Side-chain edits to a minibinder against a sigma-54 factor interaction domain-containing protein

The target came from a sigma-54 factor interaction domain-containing protein of a Gemmatimonadota bacterium: MPPLRDRREDVPLLVQHFSVLFGQEMGMDPPAWTDPAMAVLQAYHFPGNIRELKNIVERALIESAGEEMEPEHLHLRTARTPPDDTAAAKGRRHPSDGVQGRPHRGRR

The starting design was a 65-residue minibinder: PPPPERVVKEVVDGLSEGDPEVLRRYRRSDLRANKREIEEEYKRRMRERPELPTDAFKEFLRLVQ

Predicted starting complex, target first:
Amino acid sequence: MPPLRDRREDVPLLVQHFSVLFGQEMGMDPPAWTDPAMAVLQAYHFPGNIRELKNIVERALIESAGEEMEPEHLHLRTARTPPDDTAAAKGRRHPSDGVQGRPHRGRR
Amino acid sequence: PPPPERVVKEVVDGLSEGDPEVLRRYRRSDLRANKREIEEEYKRRMRERPELPTDAFKEFLRLVQ
């Protein structure tokens, strides 16, 4: 299976699927997702792939408590953690590797 | 009948540890009466701990429907 970052067109369908599944588990109807919240997800690179998307949707449903999904309900990782997270990127026409930014203050 | 503050604390502690057995210590009516406070505190903890277990909390939500 290709990494989710290489098939971003699947993200909205997977979000809908997980929203329905988790809504059933929680006894609630799945809420609508705002365009800004979906755009945030479609721009994300998912270092944990589909398993990470599943967790993000689950936690977002808990946070929103059935209200319309906003970007504030999304808990995304700001740093790359997986040991081989960058290996799947192909289309490296641009060297936009994420090694530059430390998302933290970084001072010891 | 146990005080609501104690119900909320003990239930949220157990849910946060992924322990659904805490739900069996209380009557469903006591859980339901404190549903909102339990949800709010659990959500507050979830914001602080990205890996907080969720399975027991989902069981709680279905139980208090």

The site was largely helical, with the target's hydrophobic M26 and I62 set among its charged E25, E58, R59 and E63. Binder helix 3 lay against target R59, I62 and E63, and a loop led into helix 4, which reached target E25 and M26. All structures and changes in binding were computed, and none was measured in the laboratory. Each mutant was built on the current lead, the best design so far, and its edits were carried forward only where stated.

The first mutant combined P3→M in the binder's opening loop with V11→I in helix 1, both away from the interface. It looked like a worse binder than the current lead in the prediction. Neither new residue engaged the target, and although binder R62 lost its packing against target M26, no direct cause was evident.

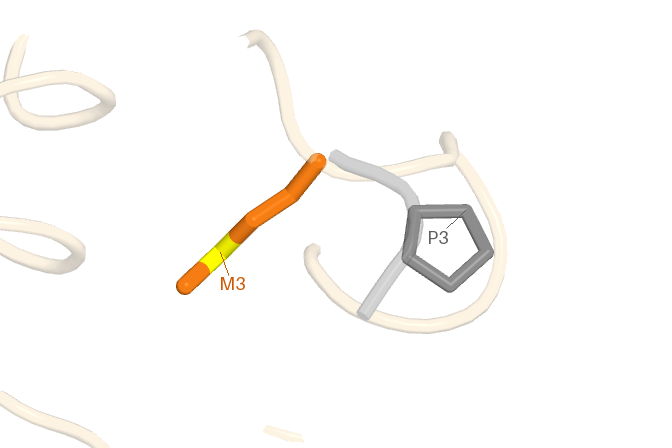
P3→M, with no target residue near enough to draw; close-ups show old side chains in gray, new ones in orange and target residues in blue. Each close-up shows one of several predicted models, with close polar atoms joined by dashes; the discussion ignores those that don't recur across predictions.

E51→D altered a loop residue without steady contacts, while K58→A removed a helix 4 lysine that rested on target E25 and M26 and formed salt bridges with target E25 and E58. In silico, the pair lowered affinity sharply. No reliable pose emerged, so the effects of losing the charge and altering the loop could not be separated.

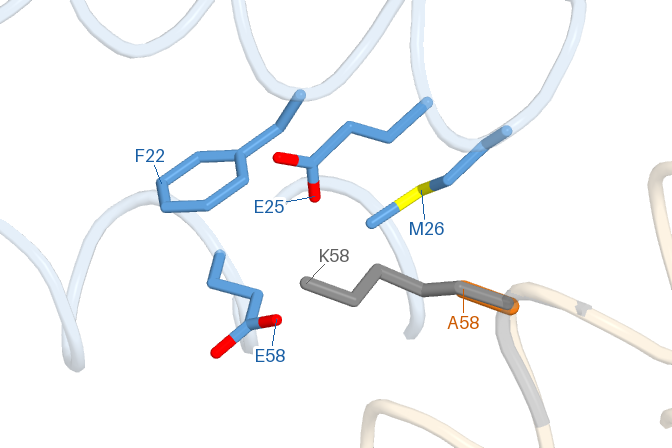
K58→A, overlaid on the earlier pose beside target F22, E25, M26 and E58.

L52→F enlarged a non-contacting loop residue, and K58→R exchanged the same salt-bridging lysine for arginine. The modelled interface bound worse. Binder R58 kept both salt bridges, F52 grazed target R59, and binder R49 gained a backbone hydrogen bond there. However, binder R62 stopped packing against target E25 and M26, perhaps because the added bulk shifted helix 4.

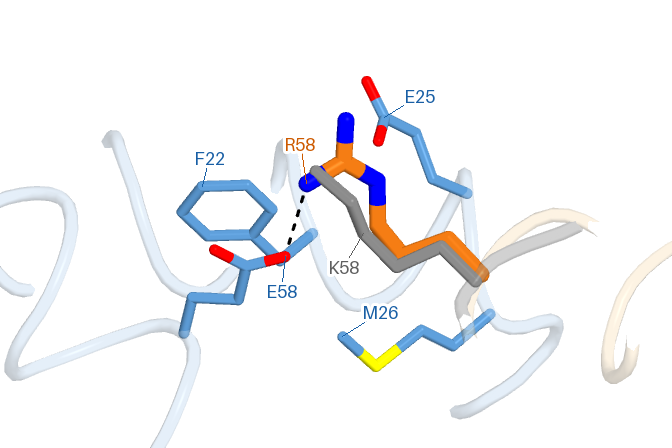
K58→R near target F22, E25, M26 and E58, with the old binder overlaid on the new pose.

V11→I was next joined by T54→V and L61→Y. The loop threonine had packed against target E58 and I62, hydrogen-bonding to the former, and the helix 4 leucine had touched target M26. The binder was now predicted to bind more readily, and this mutant became the current lead. Binder V54 kept the packing without the hydrogen bond, while Y61 covered target M26 and M28 and hydrogen-bonded to the backbone of target A65. Broader hydrophobic coverage plausibly outweighed the loss of packing by binder K58 and R62 against target E25, although no edit was isolated.

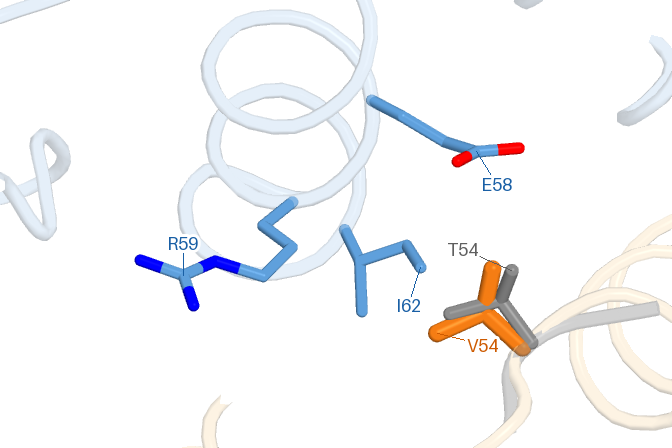
T54→V beside target E58, R59 and I62.

M46→F replaced a helix 3 methionine lying across target R59, I62 and E63, and V54→T restored threonine against target E58 and I62. With these edits, the binder was expected to hold the target far more loosely. Its placement was uncertain. A rigid ring may have fitted less well than flexible methionine, or the returning hydroxyl may have been costly to bury.

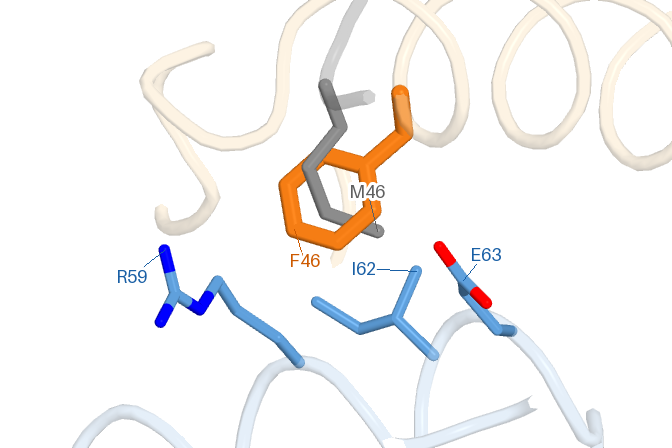
M46→F beside target R59, I62 and E63.

S16→A changed a helix 1 residue outside the interface, and D55→S removed a helix 4 carboxylate close to target E58. The mutant looked like a worse binder in the prediction. Neither new residue made steady contact, and binder R47 lost its packing against target E63. Relieving an apparent repulsion thus brought no net benefit, for reasons the contacts left unclear.

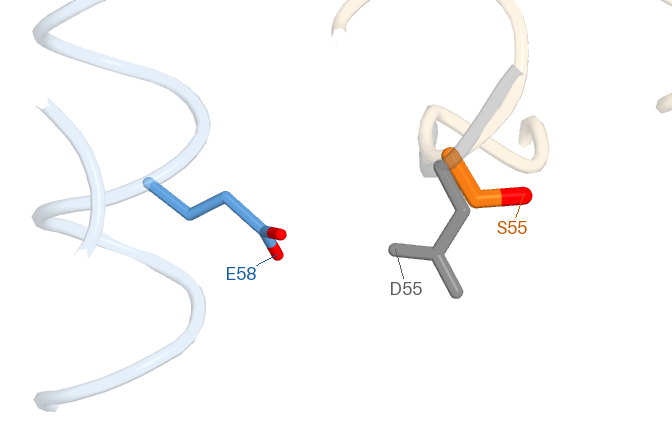
D55→S near target E58.

F57→K and Y61→F changed two helix 4 aromatics, the first resting on target I62 and the second contacting target M26, M28 and A65. Computed affinity fell steeply, and no dependable pose was found. Placing a charge against isoleucine was a likely penalty, though loss of the tyrosine hydroxyl may have contributed.

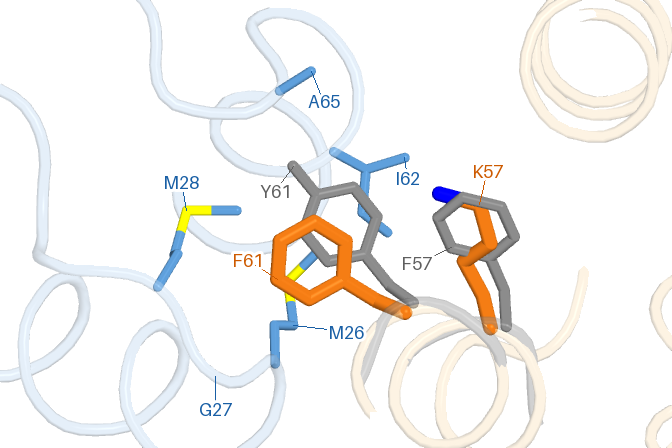
F57→K and Y61→F, overlaid on the earlier pose near target M26, M28, I62 and A65.

F57→N removed the same ring from target I62, while K58→R replaced the lysine bridging target E25 and E58. The predicted interface bound far worse, and its geometry was unresolved. Both replacements at binder position 57 were consistent with a need for hydrophobic cover over target I62, although neither was tested alone.

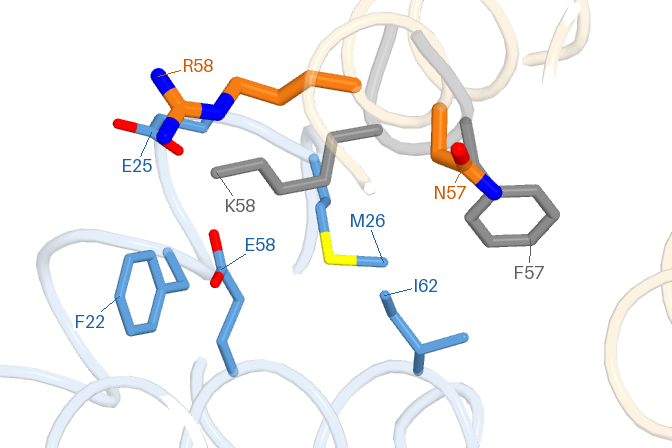
F57→N and K58→R, overlaid on the earlier pose near target E25, M26, E58 and I62.

P50→E, K58→R and R62→Y altered the loop proline whose backbone hydrogen-bonded to target R59, the bridging lysine, and a helix 4 arginine lying on target M26. The binder was predicted to bind much less readily and could not be placed reliably. Losing proline may have loosened the loop, and either helix edit could have disturbed the fit around target M26.

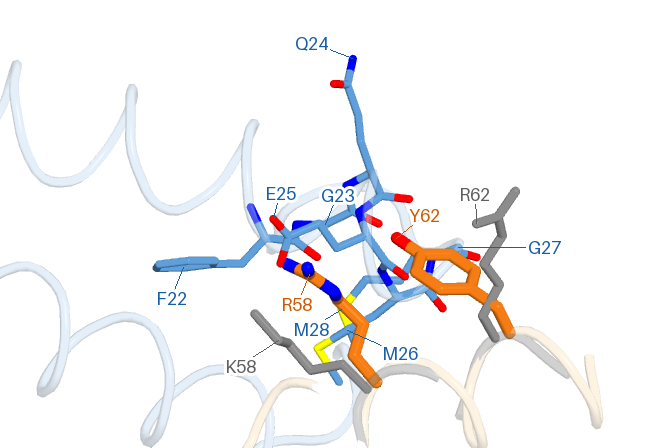
K58→R and R62→Y, overlaid on the earlier pose along target residues F22 to M28.

Y42→F and E48→A changed two helix 3 residues that had no steady target contact in the current lead. Once they were made, the binder was expected to bind more tightly, and both were carried forward. Neither new residue touched the target steadily, so contacts did not explain the gain. Alanine's preference for helices may have helped indirectly.

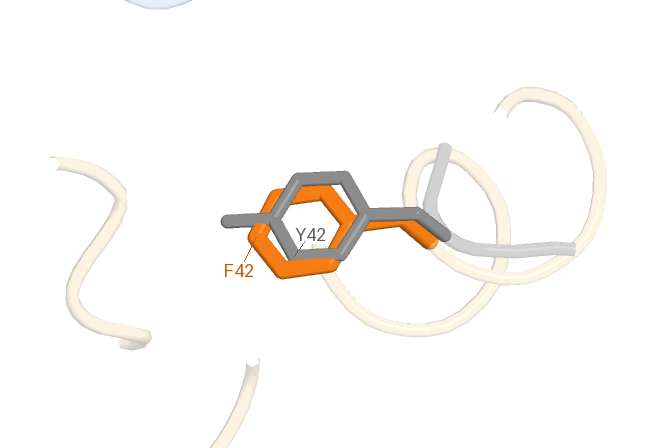
Y42→F, with no target residue close enough to draw.

E51→L replaced a loop glutamate that skimmed target R59, and V54→A shortened the valine against target E58 and I62. The modelled mutant looked like a much worse binder. Binder L51 remained marginal, while A54 now scarcely reached either of the valine's partners. Lost packing at position 54 was the likelier cause.

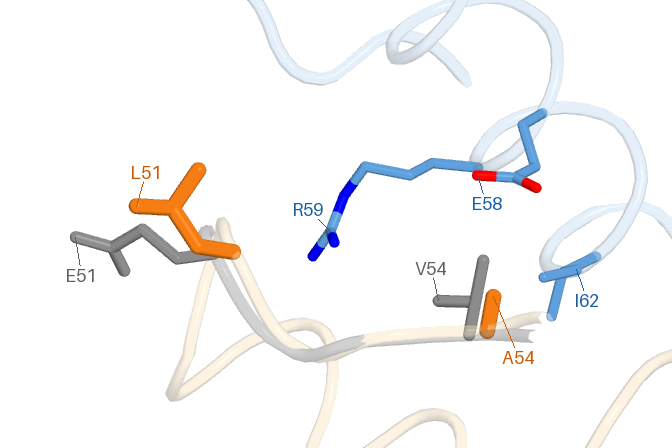
V54→A and E51→L near target E58, R59 and I62.

R47→N, R49→W and K58→F replaced a helix 3 arginine paired with target E63, a loop arginine brushing target R59, and the lysine paired with target E25 and E58. In silico, affinity dropped greatly, leaving no trustworthy pose. The loss of the salt bridge to target E63 and the bulk of two new rings were both plausible causes.

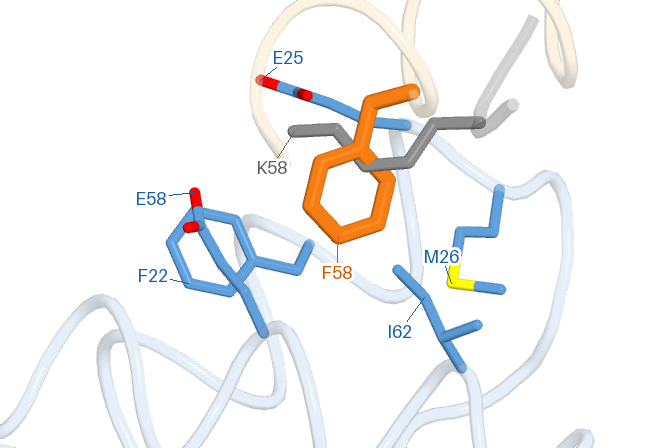
K58→F among target F22, E25, M26, E58 and I62.

K58→R, Y61→F and R62→S all changed helix 4 residues touching target M26. The tyrosine also covered target M28, and the arginine hydrogen-bonded to the backbone of target Q24. The computed interface bound far worse and had no well-defined arrangement. Serine was probably too short to replace the arginine's contacts, but its share of the loss was unknown.

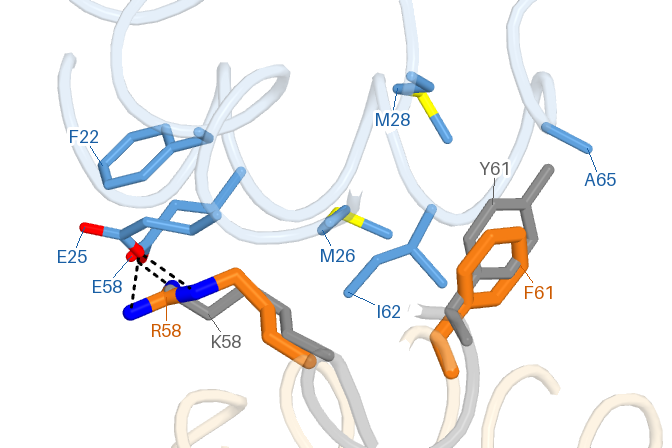
K58→R and Y61→F near target E25, M26, M28 and E58.

P50→N and E51→G changed the loop beside target R59, where the proline made a backbone hydrogen bond and the glutamate only a glancing contact. The binder was predicted to bind less readily. Both new residues merely brushed target R59, suggesting that a more flexible loop held the hydrogen bond poorly.

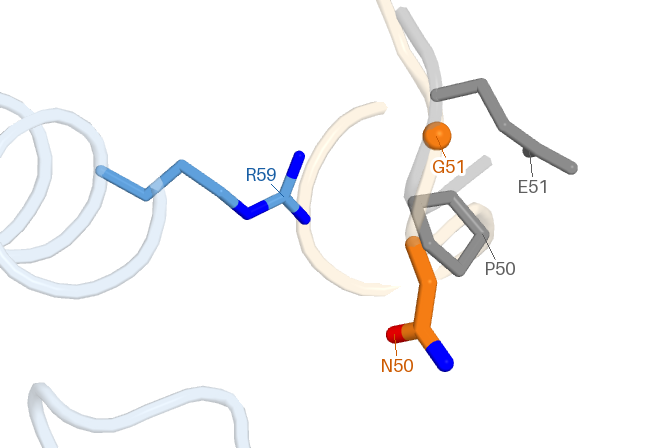
P50→N and E51→G beside target R59.

K43→Y replaced a helix 3 lysine that lay along target I62 and E63 and hydrogen-bonded to the latter's backbone, while R49→Q changed the loop arginine grazing target R59. The resulting binder was expected to bind far more loosely, and no credible pose was obtained. Tyrosine probably could not reproduce lysine's combination of a slender chain and a well-placed donor.

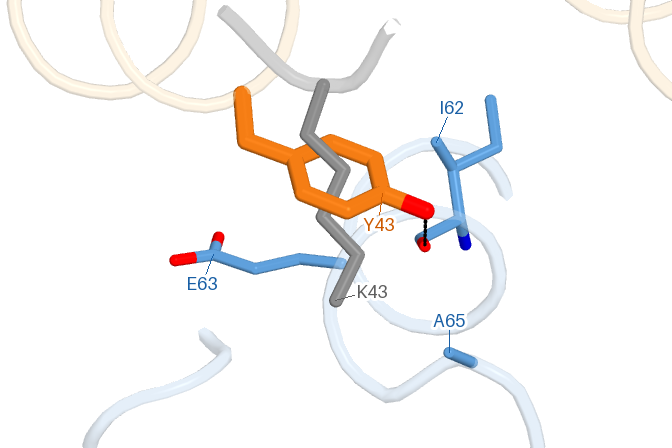
K43→Y beside target I62, E63 and A65.

M46→F, R49→L and R62→D altered the methionine spanning target R59, I62 and E63, the same loop arginine, and the arginine contacting target Q24 and M26. The mutant looked like a far worse binder in the prediction, with no settled placement. Phenylalanine may again have fitted badly, and an aspartate side chain could not have donated a hydrogen bond to the target backbone.

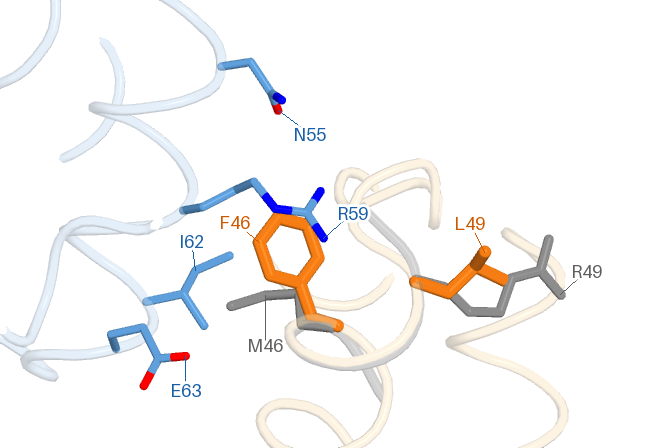
M46→F and R49→L, overlaid on the earlier pose near target N55, R59, I62 and E63.

K58→R and Y61→F were then tried as a pair, at the lysine bridging target E25 and E58 and the tyrosine covering target M26 and M28. Predicted affinity fell markedly. Both new residues kept their predecessors' contacts, and only the packing of binder R62 against target M26 was lost. That hardly explained so large a decline, but it showed that these conservative edits could be costly even without R62→S.

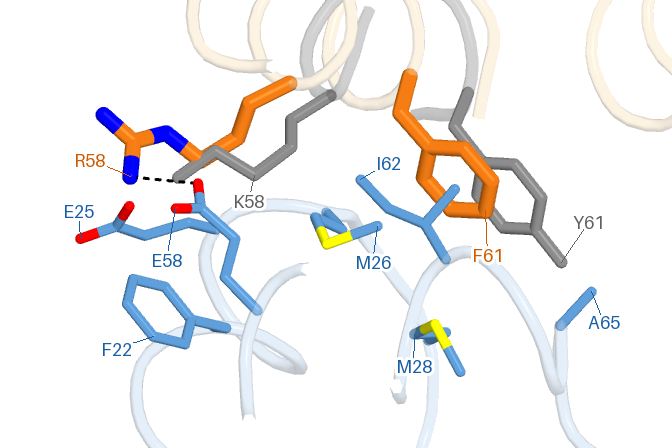
K58→R and Y61→F among target F22, E25, M26, M28, E58, I62 and A65.

E39→L changed a helix 3 glutamate without steady contacts, and K58→A removed the lysine that packed against target M26 and E58, along with both its salt bridges. The modelled interface bound better, and this mutant became the current lead. Binder A58 nestled against target F22, E25 and M26, while L39 lightly touched target I62 and A65. Binder F42, M46 and V54 gained packing against target I62, H75 and F22, respectively. The small alanine may have allowed a closer fit. Because it had fared badly alongside E51→D in the starting design, any benefit apparently depended on the surrounding sequence.

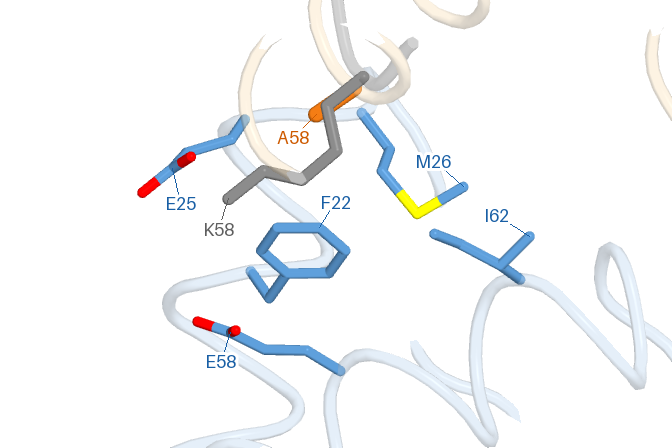
K58→A among target F22, E25, M26, E58 and I62.

M46→F, E51→F and R62→K replaced the methionine that now also reached target H75, the glutamate skimming target R59, and the arginine hydrogen-bonded to target Q24 and M26. With them, the binder was expected to bind much more loosely, and its pose was undetermined. Every mutant containing M46→F had declined steeply, which implicated the ring without isolating it.

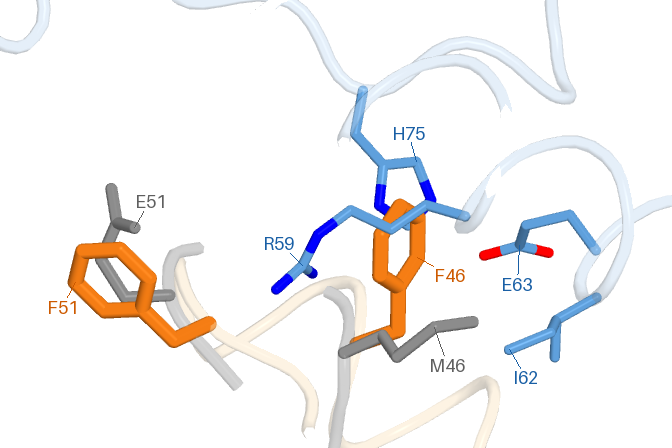
M46→F and E51→F, overlaid on the earlier pose near target R59, I62, E63 and H75.

The best design overall carried V11→I, E39→L, Y42→F, E48→A, T54→V, K58→A and L61→Y. It had a confidently modelled interface and was predicted to bind far better than the start. Its sequence was: PPPPERVVKEIVDGLSEGDPEVLRRYRRSDLRANKREILEEFKRRMRARPELPVDAFAEFYRLVQ

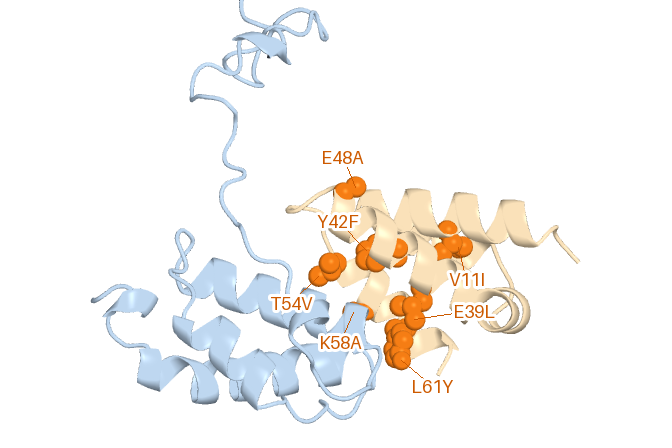
The final complex, with the target in pale blue, the binder in pale orange and side chains differing from the start as orange spheres.

Taken together, the predictions favored close hydrophobic cover over two parts of the target, although edits always came in groups and individual preferences remained inferences. Around target I62, they favored flexible methionine at binder position 46, valine at 54 and phenylalanine at 57, supported by F42. Around target F22, M26 and M28, they favored tyrosine at binder position 61 and, in the final context, alanine at 58, where salt bridges proved dispensable.

Polar contacts bordered this packing in the favored design. Binder K43 and R47 engaged target E63, the backbone of the loop containing binder P50 held target R59, and binder R62 and Q65 hydrogen-bonded to the target backbone from Q24 to G27. The predictions favored keeping these contacts and avoiding, in the binder, rings at 43 and 46, a smaller or polar residue at 54, polar residues at 57, arginine or phenylalanine at 58, replacement of Y61 or R62, and a more flexible loop at 50 and 51.